# Recognizing a helical surface of mixed polarity on a carboxylesterase

An exposed protein surface that mixes hydrocarbon with charge poses a double problem: a partner must cover the nonpolar groups without stranding the charged ones away from water. This site, on pimeloyl-ACP methyl ester carboxylesterase from Sphingobacterium, sets aromatic and aliphatic side chains among several lysines. The structures and binding effects described here are all computed, and none has been measured.

Target sequence: MDTIYVFSGLGADRRVFENLDFSGMQVVYVDWLKPRPAEALESYVFRLAEHYQIPKQGANVLGLSFGGMCIAELSKYYDFKKTILISSAKTKDELPKVLGVSKFLSLHKLFAGNQPRFANSKVLYWLFGLKSDEEQFLFDTMLADSDPDFQKWAIDKIVNWENSHVPVNCLHIHGDKDRLIPIQNVDYTIRIKGGGHFMVWNKAAELNYPIRNFLL

Starting minibinder: MDFLEDFTDDELIDLYADLREDPRPPARRKYYRNPDGRWEKNPEAPSYLRLLKAILDELRRRRRRR

The predicted pose of the binder on its target:
């Protein structure tokens, strides 16, 4: 039975993957550790990988958003068997240059409210493509449970990301309505029509077949 | 609402359109009637309406600067 290590995204946790079908796999959910003060992304991802005992060779990995960027960093030193990226980027060139910096800084401002104001929530729902009450409730719950220090640290790492290494054997699934990482800069394997940043949950049915097919 | 500065004209237009098509009713009503029979302010309406107006004001400011 093969193992897959699953990395969530900014403001998210393992619950975001609840609609994905990992049948036939042993799943290890990589929960975020608290970053050290001013910790470099490379140092953090090594510490995270050692904490979860991710093998340096032959591991299967799946990453959502920031989690996929962490996987791309690790791939400089880890020989992953199969890599799946969802709503993510492999290199700095796949992130938007001017407005990507602004949007991620806007996330910090929108997240910084101690309680979600309705106006801030509406902007976040639009940004992440959250339509139903169910997915909006899940998003709000995960964000409320997340560590604001981790979010601030992670946004800084996204804004200043310099990686140019491309993971080998990579299935990169991206939505053409992703407002955080616009698809035009992404060298994707599979485009999901109408998919937003949260498609891992709200379009999981369209993701399950290509993911299972790639893993088996 | 200074975070609006971080979005393009096209993004602000898209956000405005999305907000206008949102079917959630309390955002547009200023008051609702509570079980005690008293009128209370809708806590969503002032914030939501302010966001709609702020987007339009920002787009108008950008047009004036051209």
């Amino acid at each position: 039975m093969d193992t897959i290590y699953v990395f969530s995204g900014l403001g998210a946790d393992r619950r975001v993957f609840e609609n994905l079908d990992f049948s036939g796999m042993q799943v290890v959910y990589v929960d975020w550790l608290k970053p050290r003060p001013a910790e470099a992304l490379e140092s953090y991802v090594f510490r995270l990988a050692e904490h979860y005992q991710i093998p340096k060779q032959g591991a299967n990995v799946l990453g959502l958003s920031f989690g996929g960027m962490c996987i791309a960093e690790l791939s400089k030193y880890y020989d992953f068997k199969k890599t799946i990226l969802i709503s993510s980027a492999k290199t700095k060139d796949e992130l938007p240059k001017v407005l990507g910096v602004s949007k991620f800084l806007s996330l910090h401002k929108l997240f910084a409210g101690n309680q979600p104001r309705f106006a801030n929530s509406k902007v976040l729902y639009w940004l992440f493509g959250l339509k139903s009450d169910e997915e909006q409730f899940l998003f709000d719950t995960m964000l409320a449970d997340s560590d604001p220090d981790f979010q601030k640290w992670a946004i800084d790492k996204i804004v200043n990301w310099e990686n140019s290494h491309v993971p080998v054997n990579c299935l990169h699934i991206h939505g053409d309505k992703d407002r955080l990482i616009p698809i035009q800069n992404v060298d994707y394997t599979i485009r999901i029509k109408g998919g937003g940043h949260f498609m891992v949950w709200n379009k999981a049915a369209e993701l399950n077949y290509p993911i299972r097919n790639f893993l088996l | 609402m200074d975070f609006l500065e971080d979005f393009t004209d096209d993004e602000l237009i898209d956000l405005y359109a999305d907000l206008r098509e949102d079917p959630r009713p309390p955002a547009r009503r200023k008051y609702y009637r509570n079980p005690d029979g008293r009128w209370e302010k809708n806590p969503e309406a002032p914030s939501y309406l302010r966001l709609l107006k702020a987007i339009l004001d920002e787009l108008r400011r950008r047009r004036r600067r051209r």

The binder has 66 residues, and every residue numbered 99 or above belongs to the target. Each mutant is built on the best design so far, the incumbent, and compared with it.

## The charged rim and neighboring patches

The first mutant combines D14A and D22L, and its predicted affinity is lower. In the starting design, D14 of helix 2 packs against and hydrogen-bonds to target W126 while forming a salt bridge with R179, and loop residue D22 pairs with K122. Neither replacement can make these polar interactions, although the mutant has no reliable pose to show the consequences.

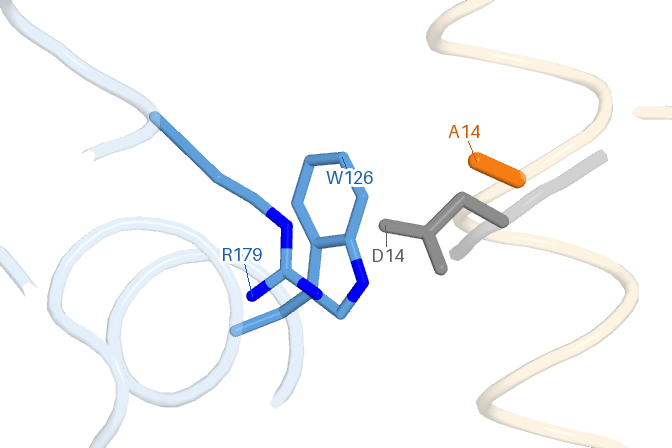
D14A near target W126 and R179, with the old side chain gray, the new one orange and target residues blue. These views use one predicted model apiece and draw its polar contacts as dashes; the text goes by what most predictions agree on, which may be fewer bonds.

With F3V, E11D, D22L and R24A together, computed binding is essentially unchanged. In helix 1, V3 keeps the phenylalanine's contact with L110, leaves V123 and touches S106 and K109. D11 in helix 2 preserves the glutamate's salt bridge to K103 and packing on W126. The loop loses its K122 salt bridge and R24's hydrogen bond to Q136, but also sheds a likely repulsion between R24 and K122. D22L is tolerated here, which casts suspicion on D14A in the previous mutant.

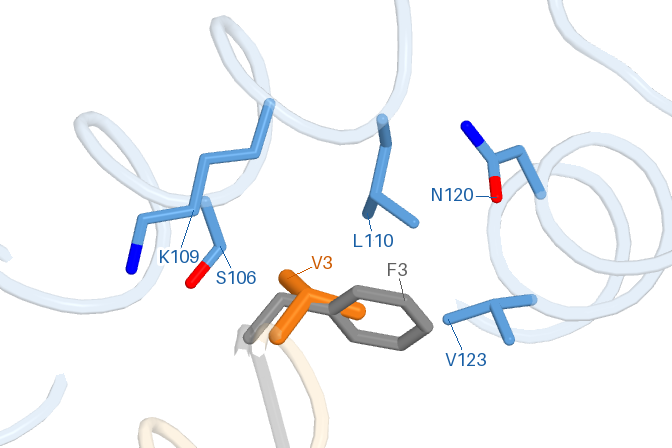
F3V with target S106, K109, L110, N120 and V123.

P43E with E44R also leaves predicted affinity about where it was. Loop residue P43 only grazes F118, and E43 makes no lasting contact. At position 44 in helix 3, arginine lies against F118 as glutamate did, suggesting that this contact depends little on the sign of the charge.

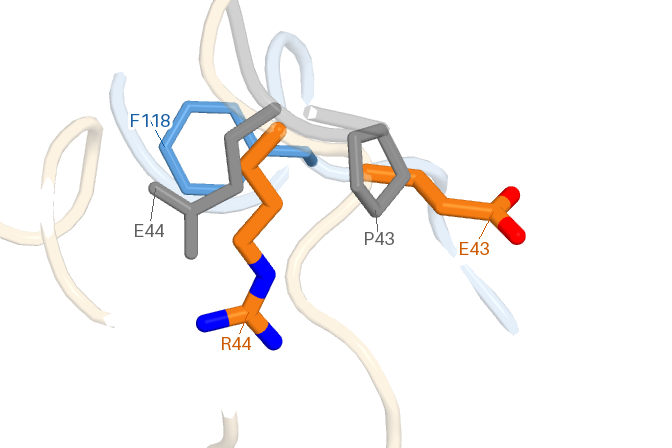
E44R and P43E beside target F118.

Computed binding goes down for D22Y with E44P. Y22 packs against K122 in place of the salt bridge, and P44 no longer holds contact with F118. Proline lacks an amide hydrogen and may also disturb helix 3, but the two effects cannot be separated.

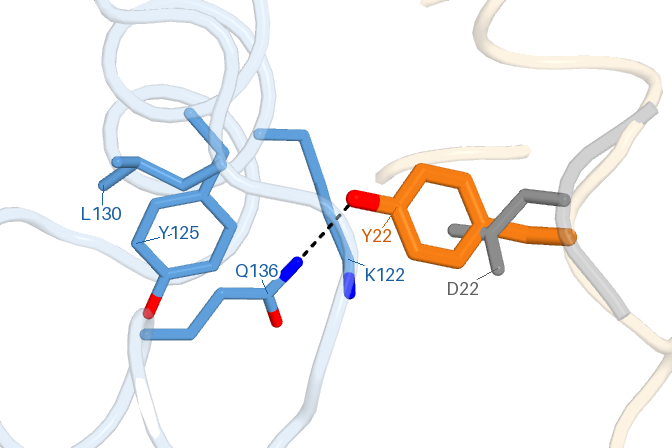
D22Y with target K122, Y125, L130 and Q136.

## The surface from F118 to W126

Pairing F3L with L51R gives a far lower predicted affinity. In the incumbent, F3 covers L110 and V123, while L51 of helix 3 covers A119 and V123. No trustworthy pose emerges for the mutant. Since valine was tolerated at position 3, the likelier problem is a charged arginine on this nonpolar patch.

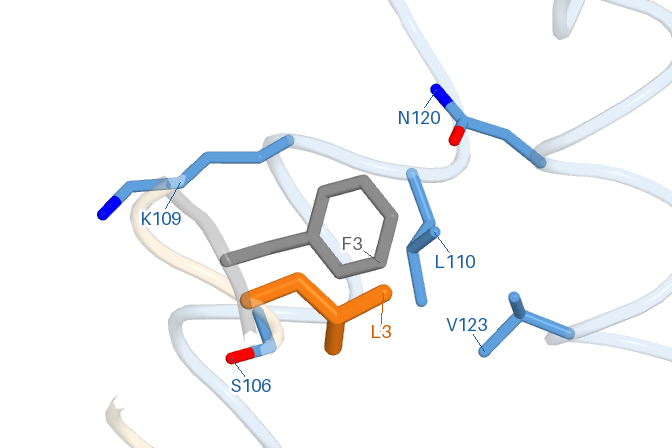
F3L with target S106, K109, L110, N120 and V123.

For D14R with L51I, computed binding goes down. R14 still lies against W126 but loses the hydrogen bond and the salt bridge to R179, whose charge it now shares. The pose shifts, and binder D18 picks up both interactions. Meanwhile I51, branched closer to the backbone than leucine, scarcely reaches A119 and V123. Either change could be costly.

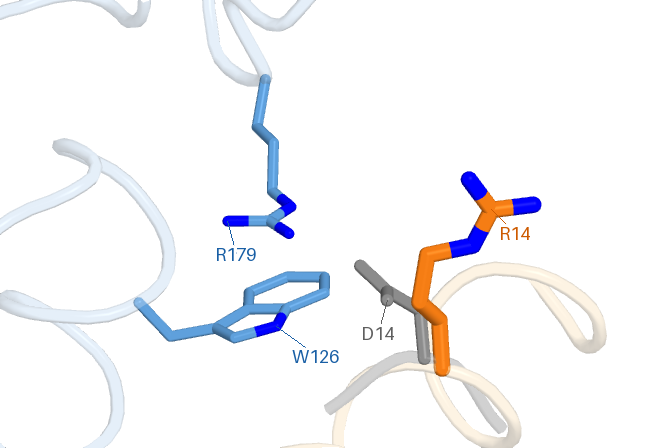
D14R beside target W126 and R179.

The F3T and D18S mutant has lower predicted affinity. Threonine brings a hydroxyl to the position that covered L110 and V123, and serine shortens a helix 2 side chain that rested on W126. Poorer coverage of both surfaces is plausible, though the pose is too uncertain to confirm it.

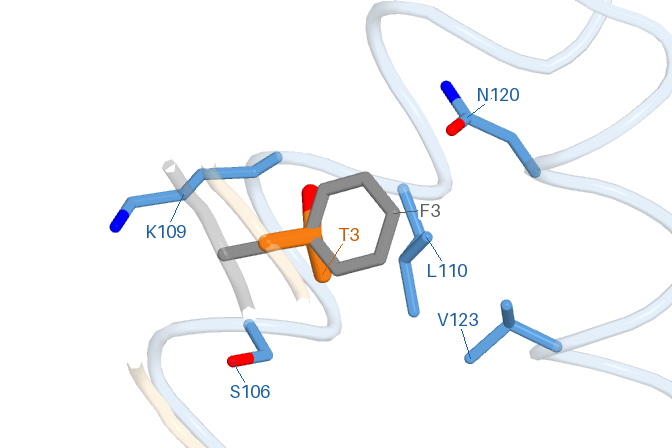
F3T with target S106, K109, L110, N120 and V123.

E11L and D22W together bring computed binding down. They replace the acids that pair with K103 and K122 by hydrophobic groups, and the mutant's placement is unreliable. The earlier tolerance of D11 and L22 hints that the charge at position 11 matters, but the bulk of W22 could also be responsible.

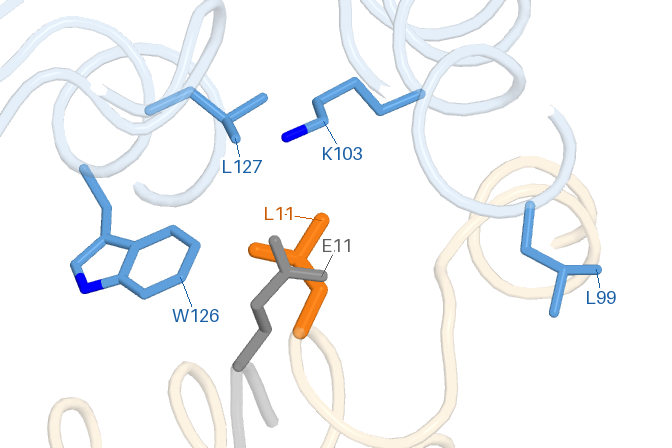
E11L with target L99, K103, W126 and L127.

With D36R and E44N, predicted affinity is higher, and this mutant replaces the starting design as the incumbent. Loop position 36 has no stable target contact before or after, and N44 packs on F118 just as glutamate did. The binder becomes less negative, but the contacts do not explain the gain.

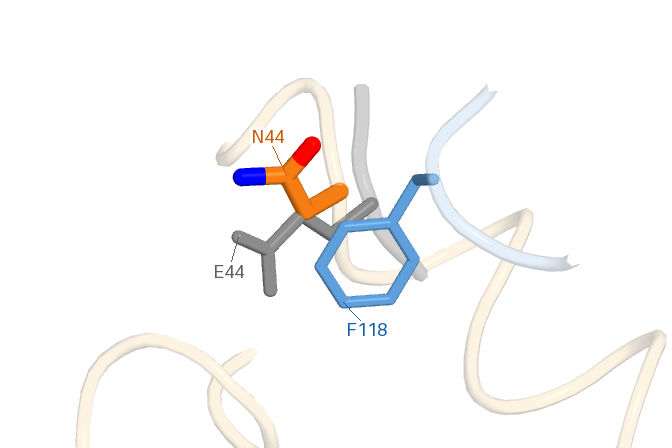
E44N beside target F118.

Introducing F7R and L51W sends computed binding far down. F7, between helices 1 and 2, nestles among K103, S106, V123, W126 and L127 in the incumbent. Arginine would bring positive charge into that largely nonpolar niche, beside a lysine, while tryptophan may be too large for L51's place on A119 and V123. Without a dependable pose, both explanations remain inferences.

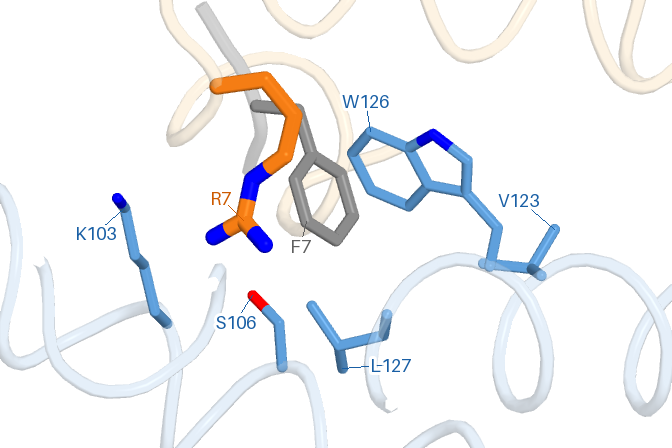
F7R with target K103, S106, V123, W126 and L127.

## Helix 2 and the adjoining loop

Predicted affinity is lower with D14P and A27G. P14 retains packing on W126 but loses the hydrogen bond and the R179 salt bridge, and it may strain the helix. D18 again takes over these interactions, giving up its own salt bridge to K131. In the loop, G27 loses alanine's faint contact with F118 and K122. Three different replacements of D14 have now accompanied a predicted loss, consistent with a need for its carboxylate.

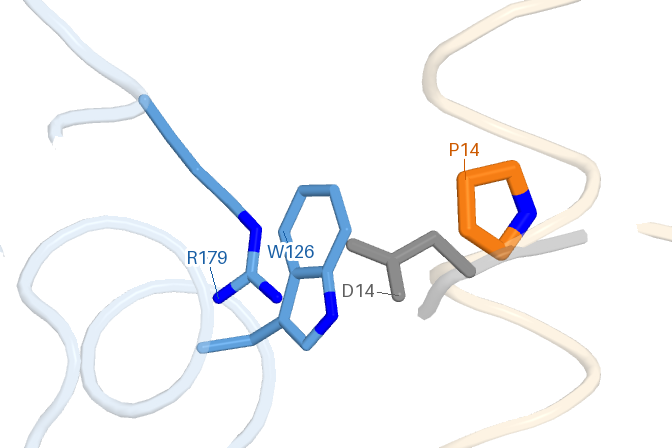
D14P beside target W126 and R179.

R24N with N44L takes computed binding down. In this incumbent, R24 forms a salt bridge with D133 as well as its hydrogen bond to Q136, and the shorter asparagine maintains neither. L44 still packs on F118. The lost polar contacts are a plausible cause, although R24A was tolerated in the starting design, where the D133 bridge was absent.

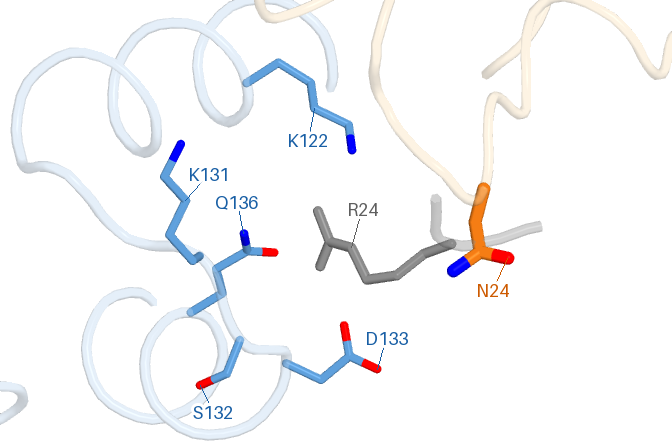
R24N with target K122, K131, S132, D133 and Q136.

The combination of D18I and D22E has a much lower predicted affinity. Isoleucine removes the acid that rests on W126 and pairs with K131, while glutamate keeps the charge facing K122 but lengthens its reach. D18I is the more drastic chemical change, yet with no reliable pose neither can be singled out.

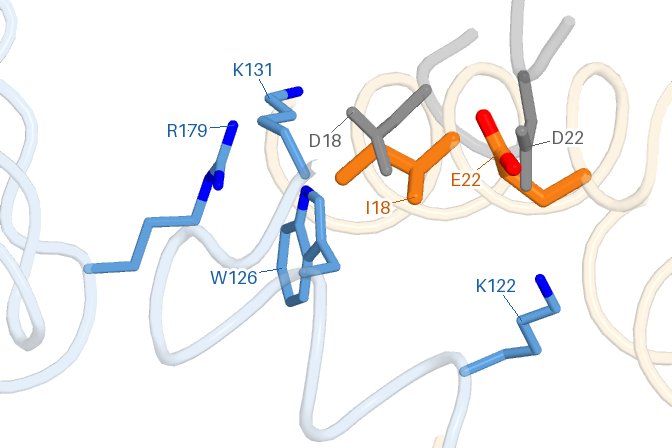
D18I and D22E, laid onto the earlier design's pose, with target K122, W126, K131 and R179.

## Helix 1 and the periphery

For D6F with E11D, computed binding goes up, and both mutations pass into a new incumbent. In helix 1, F6 gives up aspartate's hydrogen bond to S106 and salt bridge to K109, keeps the backbone hydrogen bond to S102, and spreads across S102, L105, S106 and K109. Lysine's hydrocarbon stem can support an aromatic ring, and binder D2 now pairs with K109's charge. D11 retains its K103 and W126 contacts. The broader packing of F6 is the likelier source of the gain, though it is not tested alone.

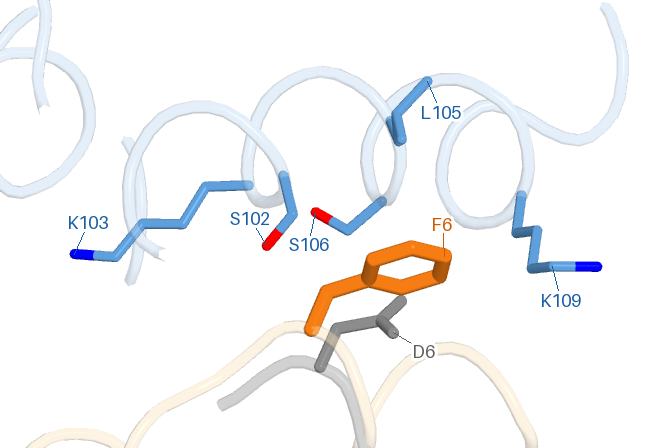
D6F with target S102, K103, L105, S106 and K109.

R28Y and R64A make no appreciable difference to predicted affinity. Neither loop position 28 nor position 64 in helix 3 holds a target contact with either side chain, and the incumbent stands.

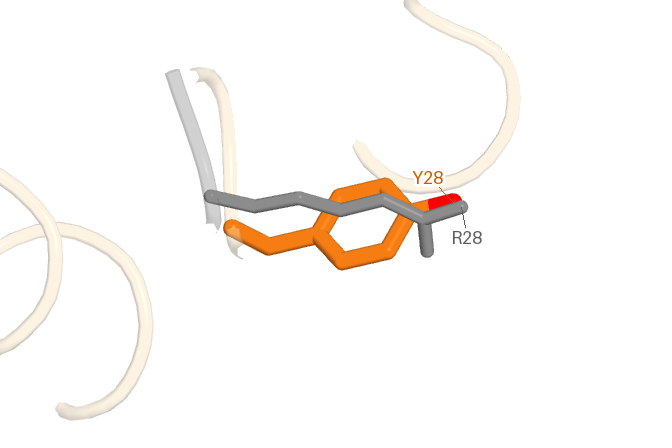
R28Y, with no target residue near enough to be drawn.

The mutant carrying P26Y, P35E, E40V and A45Y has a far higher predicted affinity and becomes the incumbent. Loop residue Y26 donates a hydrogen bond to D133, where proline had no lasting contact. E35 in a loop, V40 in a strand and Y45 in helix 3 remain without steady target contacts. Elsewhere, F3 gains A119 and L51 moves from V123 to K122. The new hydrogen bond may help, but so may changes in the binder's own fold, and the credit belongs to the set.

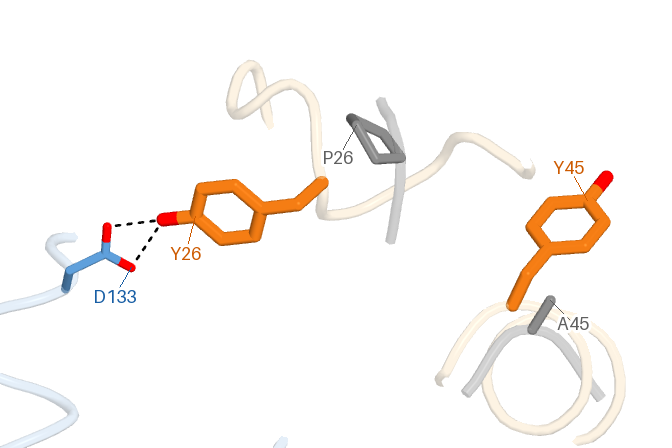
P26Y and A45Y with target D133.

## The loop facing D133

Computed binding drops steeply with D22G and R24K. D22 only brushes K122 in this incumbent, and glycine loses even that. K24 keeps arginine's links to D133 and Q136 but not its hydrogen bond to the K131 backbone, and the bond from Y26 to D133 disappears. A more flexible loop and the loss of arginine's several hydrogen-bond donors could both contribute.

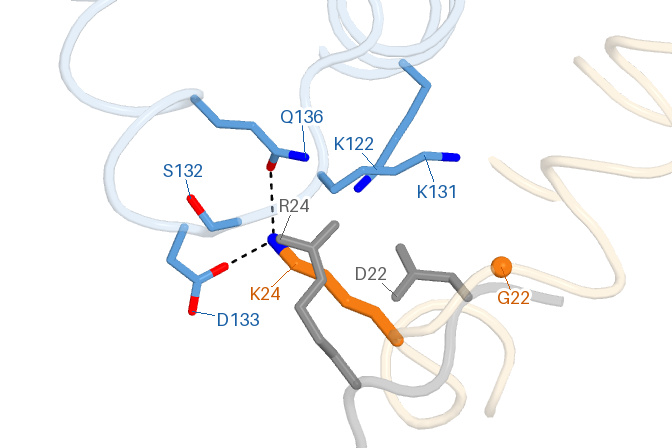
R24K and D22G with target K122, K131, S132, D133 and Q136.

R24Q with L51I lowers predicted affinity. Q24 offers D133 a neutral hydrogen bond in place of the salt bridge and loses K131 and Q136. I51 only grazes A119 and V123, where leucine packed on A119 and K122, and F3 slips off A119 and N120. D22 regains its salt bridge to K122, which apparently does not compensate.

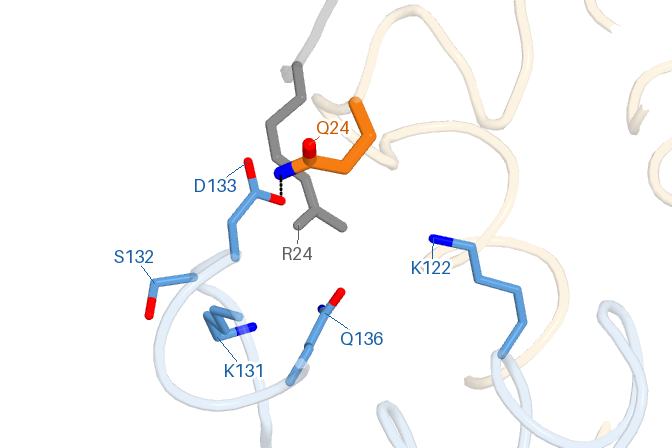
R24Q with target K122, K131, S132, D133 and Q136.

## The interface as a whole

The best design carries D6F, E11D, P26Y, P35E, D36R, E40V, E44N and A45Y. Its predicted affinity is far higher than that of the starting design, and its interface is modelled with confidence.

Final sequence: MDFLEFFTDDDLIDLYADLREDPRPYARRKYYRNERGRWVKNPNYPSYLRLLKAILDELRRRRRRR

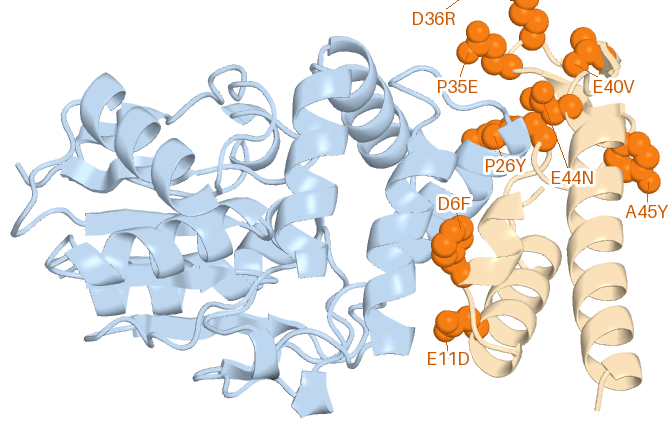
The final complex, with the target pale blue, the binder pale orange and side chains that differ from the start as orange spheres.

The predictions favor a nonpolar center: F3 over L110 and V123, F6 along L105 and K109, F7 among V123, W126 and L127, L15 on V123 and W126, and L51 on A119. Position 44 covers F118 with side chains of varied chemistry, and asparagine is the one retained.

Around this center they favor acids at position 2 for K109, 11 for K103 and 14 for W126 and R179, with D18 kept against W126. In the loop, the preferred arrangement has arginine at 24 reaching K131, D133 and Q136, and tyrosine at 26 also engaging D133.

The changes to avoid, on these predictions, are arginine at position 7, charge, extra bulk or β-branching at 51, loss of the aspartates at 14 and 18, and glycine at 22. Because every mutant changes at least two residues, these preferences are inferences, firmest at positions 14 and 51, where several different replacements all accompany lower predicted affinity.